# A nanobody against a Chryseobacterium HNH nuclease

The surface this nanobody covers is largely helical, with aliphatic side chains set between glutamates, and it extends onto loops at the end of the target chain. The target is a Chryseobacterium nuclease of the HNH/ENDO VII superfamily with a conserved AHH motif, and the sequence may be a single domain of it.

Target sequence: MAKEFEQAHHLIPIELITNQKVGEFIRKAINGGFEFNGKINAKWLKQFSSKFEHLKDGVHASHPQYTNRVVDFIENTVKTELGKSLSQVSKQEAKEVLEIVSQSLDEIITVNKNMKINDIIF

Starting nanobody (VHH): QVQLQESGGGLVQAGGSLRLSCAGSGRISDLLAMAWFRQAPGKEREFVSSILWSRGIPVYRDSVKGRFTIARDNAANAVYLQMNSLKPEDTAVYYCAARRRGSDDYYWGQGTQVTVSS

Modelled complex:
């Protein structure tokens, strides 16, 4: 078995702060108090080179499928929870939505811990 | 402590559909998720789909996305798997599973056989 390495990863990826669809929303949430670099948005993952090559640092930094799914998930969560578009929410609402999103992503990854991150289709 | 009962398996021709059901009972008040796994003869049990209990967020393995749909009924403590466009490689015993918050392991049902003939 390859050595196991635990690394902290952003549940909501850092590249989304400048994303064309959700970047402004995320920045609004941060201004409303969402702790983007805090524990709520962090997950410790083990790295298994023989089983989970996608979890290598280079591969983890480039997860376009997961990242795109997170974009859609944010948009859907705003609609489901608030019945609004991204531009219509207050910064407090944006913070609360991102807390729901990060908690849900944490749960999804926990339930599917033996799957490669890009294979978790939500 | 958690008891799961699957139903809905059977024999179906390729391209056909089946709907699996799983009813949960016992100590299920703090479920994190319910899930379906499957195991073909001589192979390891593999994940098929899960659904977060609180918000109903589904997850699928890539090979079933678009063909299978998972749904939950919180009032009935039940989970369903609608399987469309079935292929012979979907042949397996399908297991319902439940995961409680804070647990590292699933509770497992007894399984239901799905056989897809060409």
């Amino acid at each position: 078995m390859a050595k196991e390495f635990e690394q902290a990863h952003h549940l909501i990826p850092i590249e989304l702060i400048t994303n064309q669809k959700v970047g402004e929303f995320i920045r609004k949430a941060i201004n409303g108090g969402f702790e983007f670099n805090g524990k709520i948005n962090a997950k410790w993952l083990k790295q298994f080179s023989s089983k989970f090559e996608h979890l290598k640092d280079g591969v983890h930094a480039s997860h376009p499928q997961y990242t795109n799914r997170v974009v859609d998930f944010i948009e859907n969560t705003v609609k489901t929870e608030l019945g609004k578009s991204l531009s219509q929410v207050s910064k407090q609402e944006a913070k609360e939505v991102l807390e729901i999103v990060s908690q849900s992503l944490d749960e999804i990854i926990t339930v599917n811990k033996n799957m490669k991150i890009n294979d978790i289709i939500f | 402590q958690v008891q799961l009962q699957e139903s809905g398996g059977g024999l179906v021709q390729a391209g056909g559909s089946l709907r699996l059901s799983c009813a949960g009972s016992g100590r299920i008040s703090d479920l994190l998720a319910m899930a379906w796994f499957r195991q073909a003869p001589g192979k390891e049990r593999e994940f098929v789909s899960s659904i977060l209990w609180s918000r109903g967020i589904p997850v699928y393995r890539d090979s079933v996305k678009g063909r299978f749909t998972i749904a939950r009924d919180n009032a009935a403590n039940a989970v369903y798997l609608q399987m469309n466009s079935l292929k012979p490689e979907d042949t397996a015993v399908y297991y319902c599973a439940a995961r409680r918050r804070g647990s590292d392991d699933y509770y497992w049902g007894q399984g239901t056989q799905v056989t897809v003939s060409s």

Residues are numbered sequentially along each chain, without an antibody numbering scheme. All structures and effects on binding described here are inferred by computation, and none has been measured.

In the starting model, binder Leu32 and Ala33 of CDR1 and Leu52, Ile57 and Val59 of CDR2 gather around the target helix that carries Glu107, Ile108 and Val111. Binder Arg55 and Arg101 pair with target Glu81 and Glu107, respectively, and the framework meets the target's terminal stretch. Each round alters the parent sequence, meaning the best design so far, and is compared with it.

## CDR2 against the central helix

Round 1 combines p.Leu52Asp and p.Tyr106Leu, and the pair is predicted to be severely damaging. In the parent sequence, binder Leu52 lies against target Ser104, Glu107 and Ile108, while Tyr106 in CDR3 hydrogen-bonds to the backbone of target Val111. The variant cannot be placed reliably. A carboxylate beside Glu107 is a plausible cause, but losing the tyrosine may also matter.

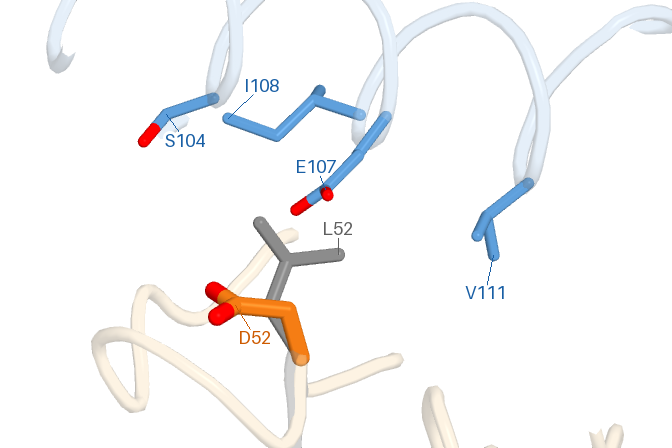
The change p.Leu52Asp overlaid on the parent pose, with the old side chain gray, the new one orange, and target Ser104, Glu107, Ile108 and Val111 blue. Dashes in these pictures mark polar contacts in a single prediction; some don't hold up in repeat predictions, and the text doesn't count them.

With p.Ser50Glu and p.Leu52Lys, the round 2 variant is predicted to bind far more weakly. Binder Ser50 only grazes target Val111 and Asn112 beforehand, and no dependable arrangement emerges afterward. Although lysine could in principle pair with target Glu107, burying two long, charged side chains probably costs more than such a pairing returns.

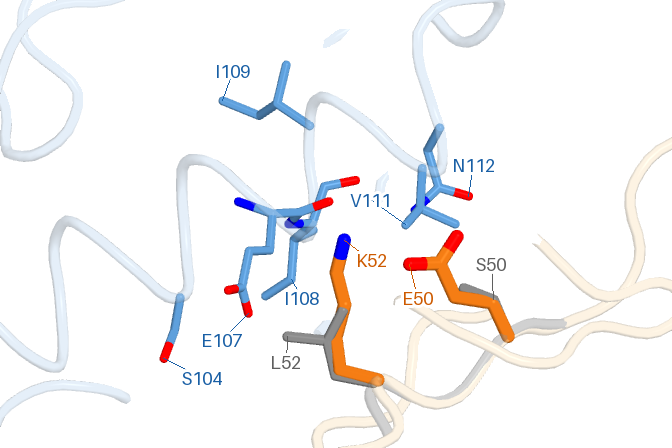
The changes p.Ser50Glu and p.Leu52Lys on the parent pose, near target Glu107, Ile108, Val111 and Asn112.

In round 3, p.Ile57Leu and p.Tyr106Met are predicted to be tolerated, with no real gain, so the parent sequence stays. The nanobody sits differently, however. Binder Ile57 touches target Phe73 and Ile108, whereas Leu57 meets target Leu82, Glu96, Val97 and Ile100. Binder Met106 rests on target Glu107 and Thr110 in place of the tyrosine's hydrogen bond. Similar outcomes can thus conceal different interfaces.

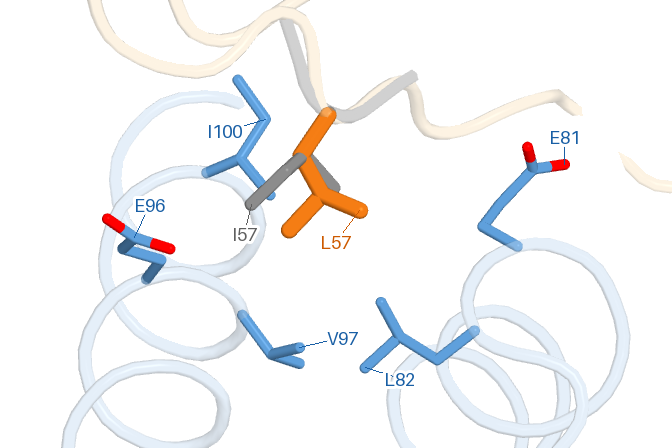
The change p.Ile57Leu, with the old binder laid onto the new pose, beside target Leu82, Glu96, Val97 and Ile100.

Round 4 brings p.Leu32Asp and p.Ile57Val, a combination computed to be highly unfavorable. Binder Leu32 normally covers target Glu107 and Val111, and the variant finds no convincing position. Aspartate would remove nonpolar cover and bring like charges together, although this round alone cannot separate the two changes.

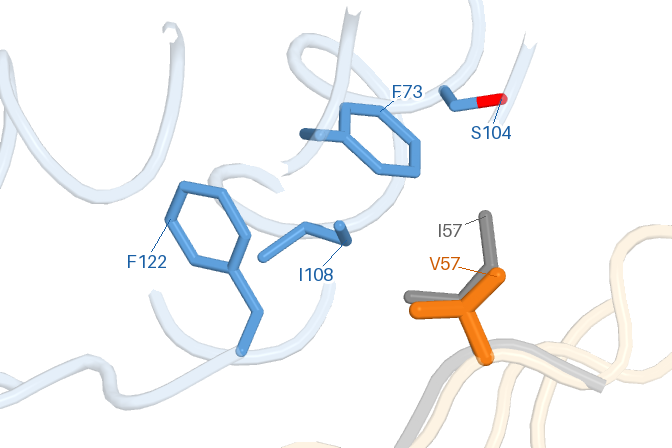
The change p.Ile57Val on the parent pose, with target Phe73, Ser104, Ile108 and Phe122.

Round 5 makes p.Ile57Val alone, which is predicted to be advantageous and is carried forward. Valine keeps the contacts with target Phe73 and Ile108. Elsewhere, binder Asp104 gains a salt bridge to target Lys113, and binder Phe47 loses contact with target Asn112. The shorter side chain may let the nanobody settle a little differently. The result also points to Asp32 as the likely problem in round 4.

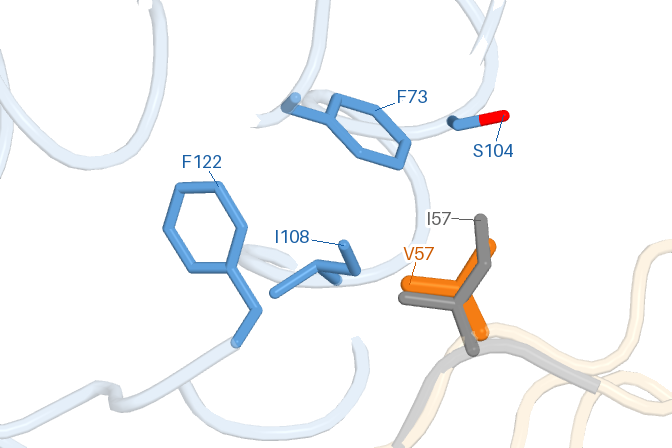
The change p.Ile57Val beside target Phe73, Ser104, Ile108 and Phe122.

## CDR1 and CDR3 at the end of the helix

The changes of round 6, p.Leu32Thr and p.Ser54Asp, are predicted to be strongly damaging. In the parent sequence, binder Leu32 contacts target Glu107, Thr110 and Val111, and Ser54 of CDR2 brushes Glu107. The variant has no trustworthy pose. Reduced hydrophobic contact from threonine, repulsion between aspartate and Glu107, or both could be responsible.

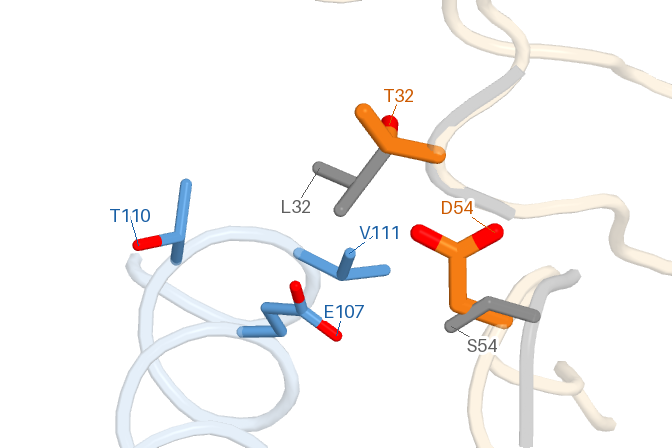
The changes p.Leu32Thr and p.Ser54Asp on the parent pose, with target Glu107, Thr110 and Val111.

Round 7 introduces p.Arg99Leu and p.Tyr106Trp in CDR3, and this variant is predicted to bind much more tightly. Binder Arg99 hydrogen-bonds to the backbone of target Thr110 but sits near the like charge of target Lys113, and binder Tyr106 by now scarcely reaches target Val111. Both Leu99 and Trp106 press against Val111, while binder Val59 loses contact with target Ile108. Relieving repulsion and enclosing the valine probably outweigh the lost interactions, though neither change can be credited separately. Both join Val57 in the parent sequence.

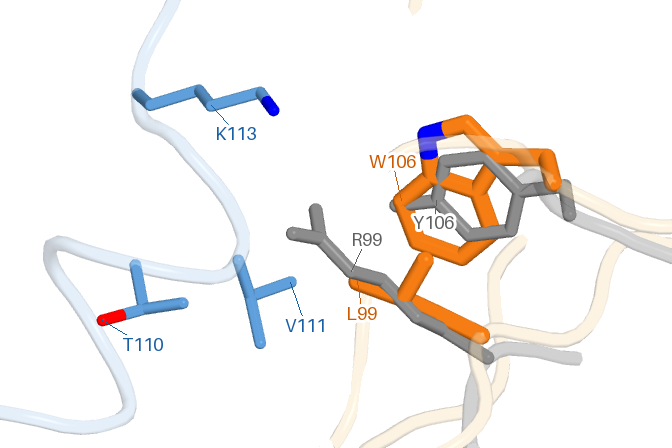
The changes p.Arg99Leu and p.Tyr106Trp around target Thr110, Val111 and Lys113.

## The tip and flanks of CDR2

In round 8, p.Ser54His is computed to be roughly neutral and is not kept. Serine's marginal contact with target Glu107 gives way to a histidine with no consistent partner. Binder Arg55 meanwhile leaves target Glu81 and Ile100, hydrogen-bonding to target Gln103 and lying against it and Ser104. The new contacts may offset the old ones.

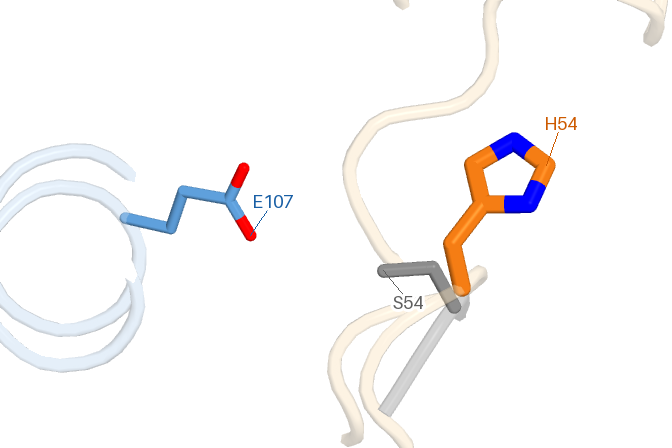
The change p.Ser54His, shown with target Glu107.

Round 9 tests p.Arg55Val, which is computed to be very unfavorable. Arginine forms a salt bridge with target Glu81 and leans on target Ile100, whereas valine only skims target Ser104. This position appears to need the reach and charged, hydrogen-bonding end that valine lacks.

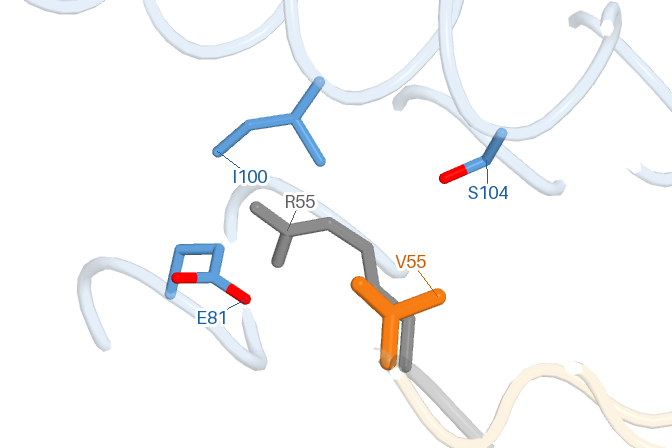
The change p.Arg55Val, with target Glu81, Ile100 and Ser104.

Together, p.Leu52His and p.Val59Met in round 10 are predicted to be heavily damaging. Binder Leu52 sits on the central helix and Val59 on target Asn112 and Ile120, but their replacements cannot be located with confidence. Histidine may be too polar or rigid for the helix face, or methionine too long for its site.

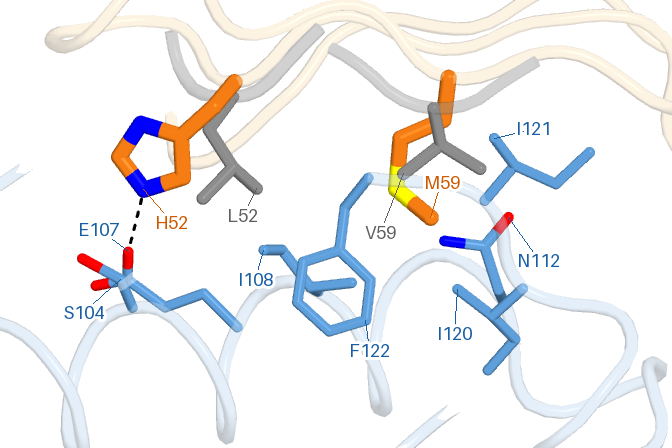
The changes p.Leu52His and p.Val59Met, with target Glu107, Ile108, Asn112 and Ile120.

## The surface facing target Val111

After p.Ala33Ile in round 11, the nanobody is predicted to bind much more weakly. The alanine methyl touches target Val111 directly, and the isoleucine variant yields no reliable complex. The likely reason is crowding, since added hydrophobic bulk helps only where there is room.

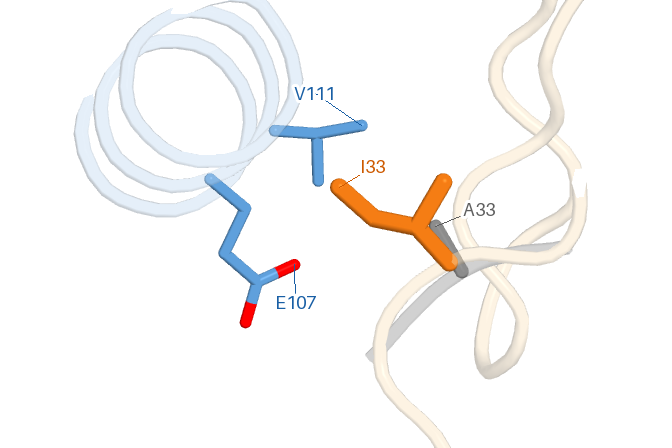
The change p.Ala33Ile on the parent pose, near target Glu107 and Val111.

Round 12 makes p.Ser50Leu, computed to be strongly unfavorable. Where serine lightly touches target Val111 and Asn112, leucine meets target Ile121, and the pose shifts. Binder Leu32, Phe37 and Phe47 gain contacts with target Thr110, Met115 and Ile121, respectively, but binder Ala33, Val57 and Val59 lose theirs with target Val111, Ile108 and Ile120. The larger residue seems to lever the nanobody away from its central contacts.

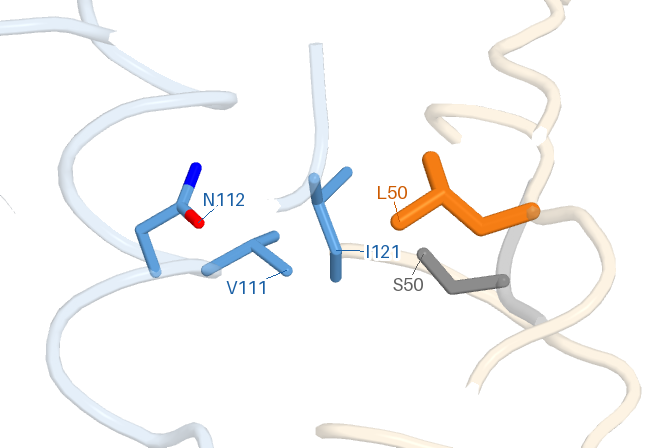
The change p.Ser50Leu, with target Val111, Asn112 and Ile121.

The round 13 change, p.Leu52Val, is predicted to be tolerated, without displacing the parent sequence. Valine retains target Glu107 and Ile108 but gives up Ser104, while binder Ser50 and Ser54 gain hydrogen bonds to target Asn112 and Glu107, respectively. A smaller aliphatic residue apparently does much the same job.

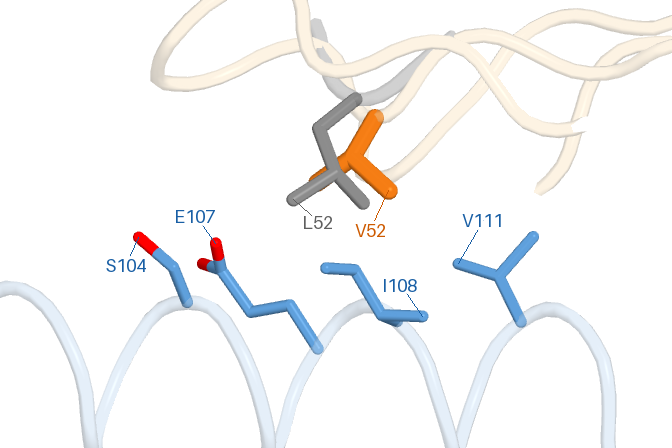
The change p.Leu52Val beside target Ser104, Glu107, Ile108 and Val111.

Round 14 pairs p.Leu52Tyr with p.Val59Ile, and the result is computed to be severely unfavorable. No credible pose remains to show what replaces the parent's contacts with the helix and with target Asn112 and Ile120. Both side chains grow, so either may overfill its space.

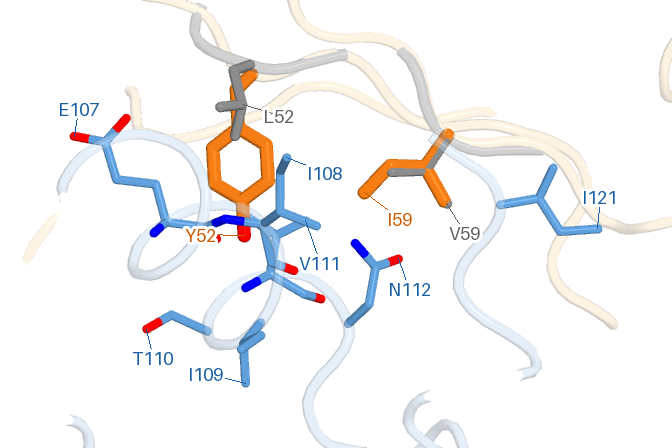
The changes p.Leu52Tyr and p.Val59Ile on the parent pose, with target Glu107, Ile108, Val111, Asn112 and Ile121.

## The polar rim and its neighbors

In round 15, p.Ser54Gln and p.Asp104Asn are predicted to make little difference and are not adopted. Binder Gln54 finds no lasting partner, and binder Asn104 keeps only a faint contact with target Lys113 in place of the salt bridge. That bridge therefore seems dispensable.

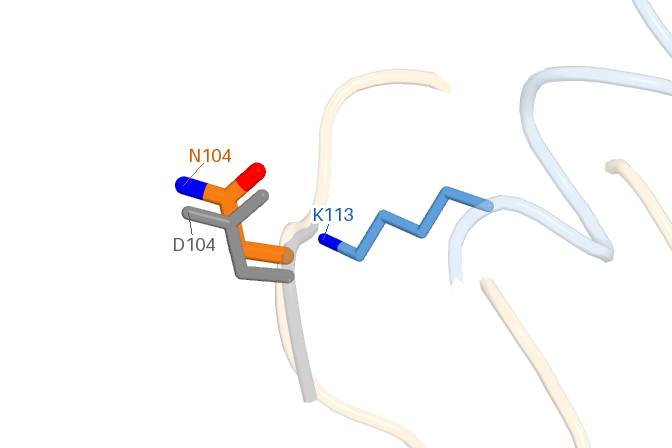
The change p.Asp104Asn, shown with target Lys113.

Round 16 combines p.Ala33Ser and p.Ser54Lys, which are predicted to be tolerated, leaving the parent sequence in place. Binder Ser33 still fits against target Val111, Lys54 makes no stable contact, and binder Val59 regains target Ile108. Taken with round 11, this suggests that size matters more than polarity at binder position 33.

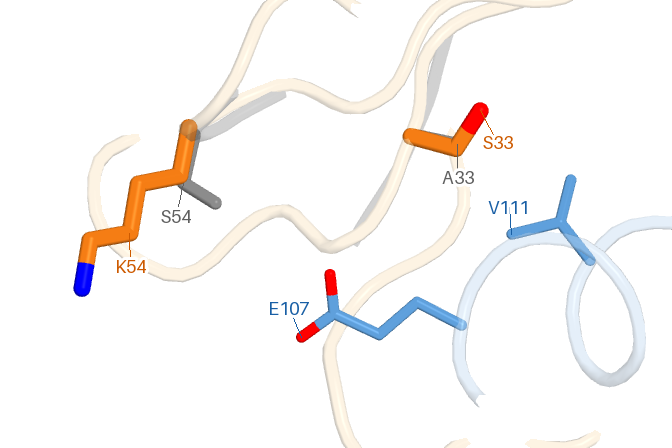
The changes p.Ala33Ser and p.Ser54Lys, with target Glu107 and Val111.

Carrying p.Arg55Val and p.Asp104Asn, the round 17 variant is predicted to bind far more weakly. Binder Val55 again forfeits target Glu81 and Ile100 for a glancing contact with Ser104. Binder Asn104 hydrogen-bonds to target Lys113, and binder Val59 recovers target Ile108. Rounds 9 and 15 implicate the missing arginine.

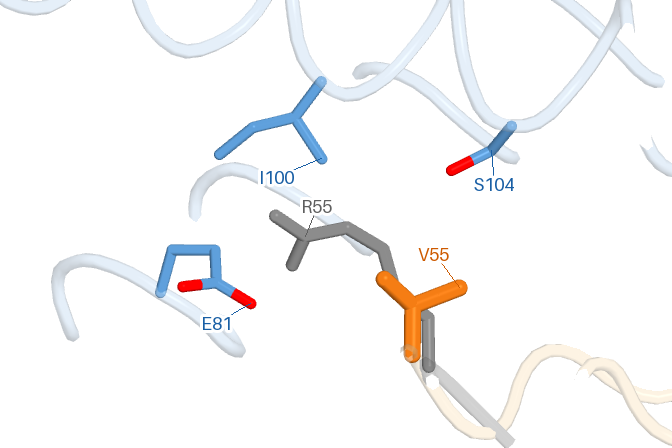
The change p.Arg55Val among target Glu81, Ile100 and Ser104.

Round 18 makes p.Arg55Asp and p.Val59Ala, a pair predicted to be highly damaging. The variant's placement is too uncertain to give contacts. Aspartate would face target Glu81 with a like charge, and alanine would offer less surface to target Asn112 and Ile120, so both may contribute.

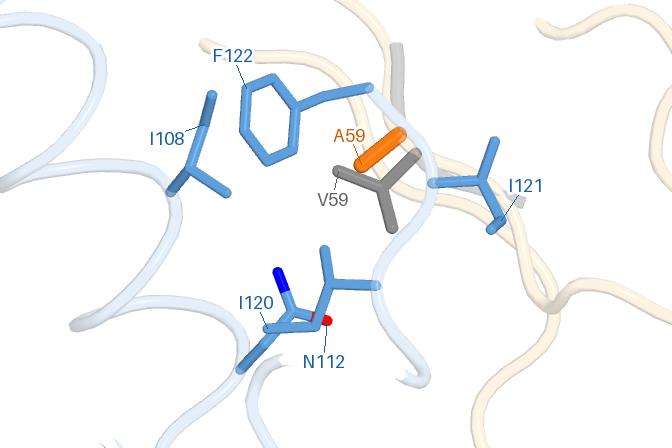
The change p.Val59Ala, with target Ile108, Asn112, Ile120, Ile121 and Phe122.

## The interface as a whole

The best design overall comes from round 7 and carries p.Ile57Val, p.Arg99Leu and p.Tyr106Trp. It is predicted to bind much more tightly than the starting nanobody, with a confidently modelled interface.

Final sequence: QVQLQESGGGLVQAGGSLRLSCAGSGRISDLLAMAWFRQAPGKEREFVSSILWSRGVPVYRDSVKGRFTIARDNAANAVYLQMNSLKPEDTAVYYCAALRRGSDDWYWGQGTQVTVSS

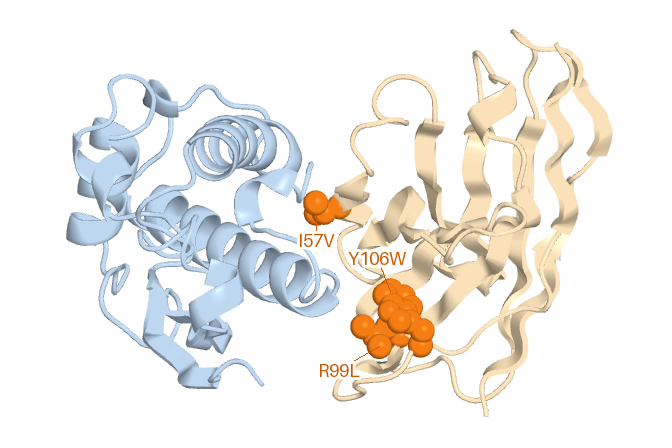
The final complex, with the target pale blue, the binder pale orange, and side chains that differ from the start as orange spheres.

The predictions favor a closely fitted nonpolar surface over target Ile108 and Val111. On the binder, this means leucine at 32, leucine or valine at 52, valine at 57, and Leu99 together with Trp106. Small residues are favored at binder positions 33 (alanine or serine) and 50 (serine). Valine is the safest choice at 59, although its replacements appear only alongside other changes.

Around this core, the predictions favor keeping binder Arg55 within reach of target Glu81. The final model also retains the salt bridge from binder Arg101 to target Glu107 and the backbone hydrogen bond from binder Tyr60 to target Ile121, neither of which is tested directly. Binder position 104 accepts asparagine, and 54 accepts histidine, glutamine or lysine. The features to avoid, by these predictions, are bulk at 33 and 50, loss of Arg55 and, on the less direct evidence of paired changes, charged or aromatic residues at 52 and acidic residues near target Glu107.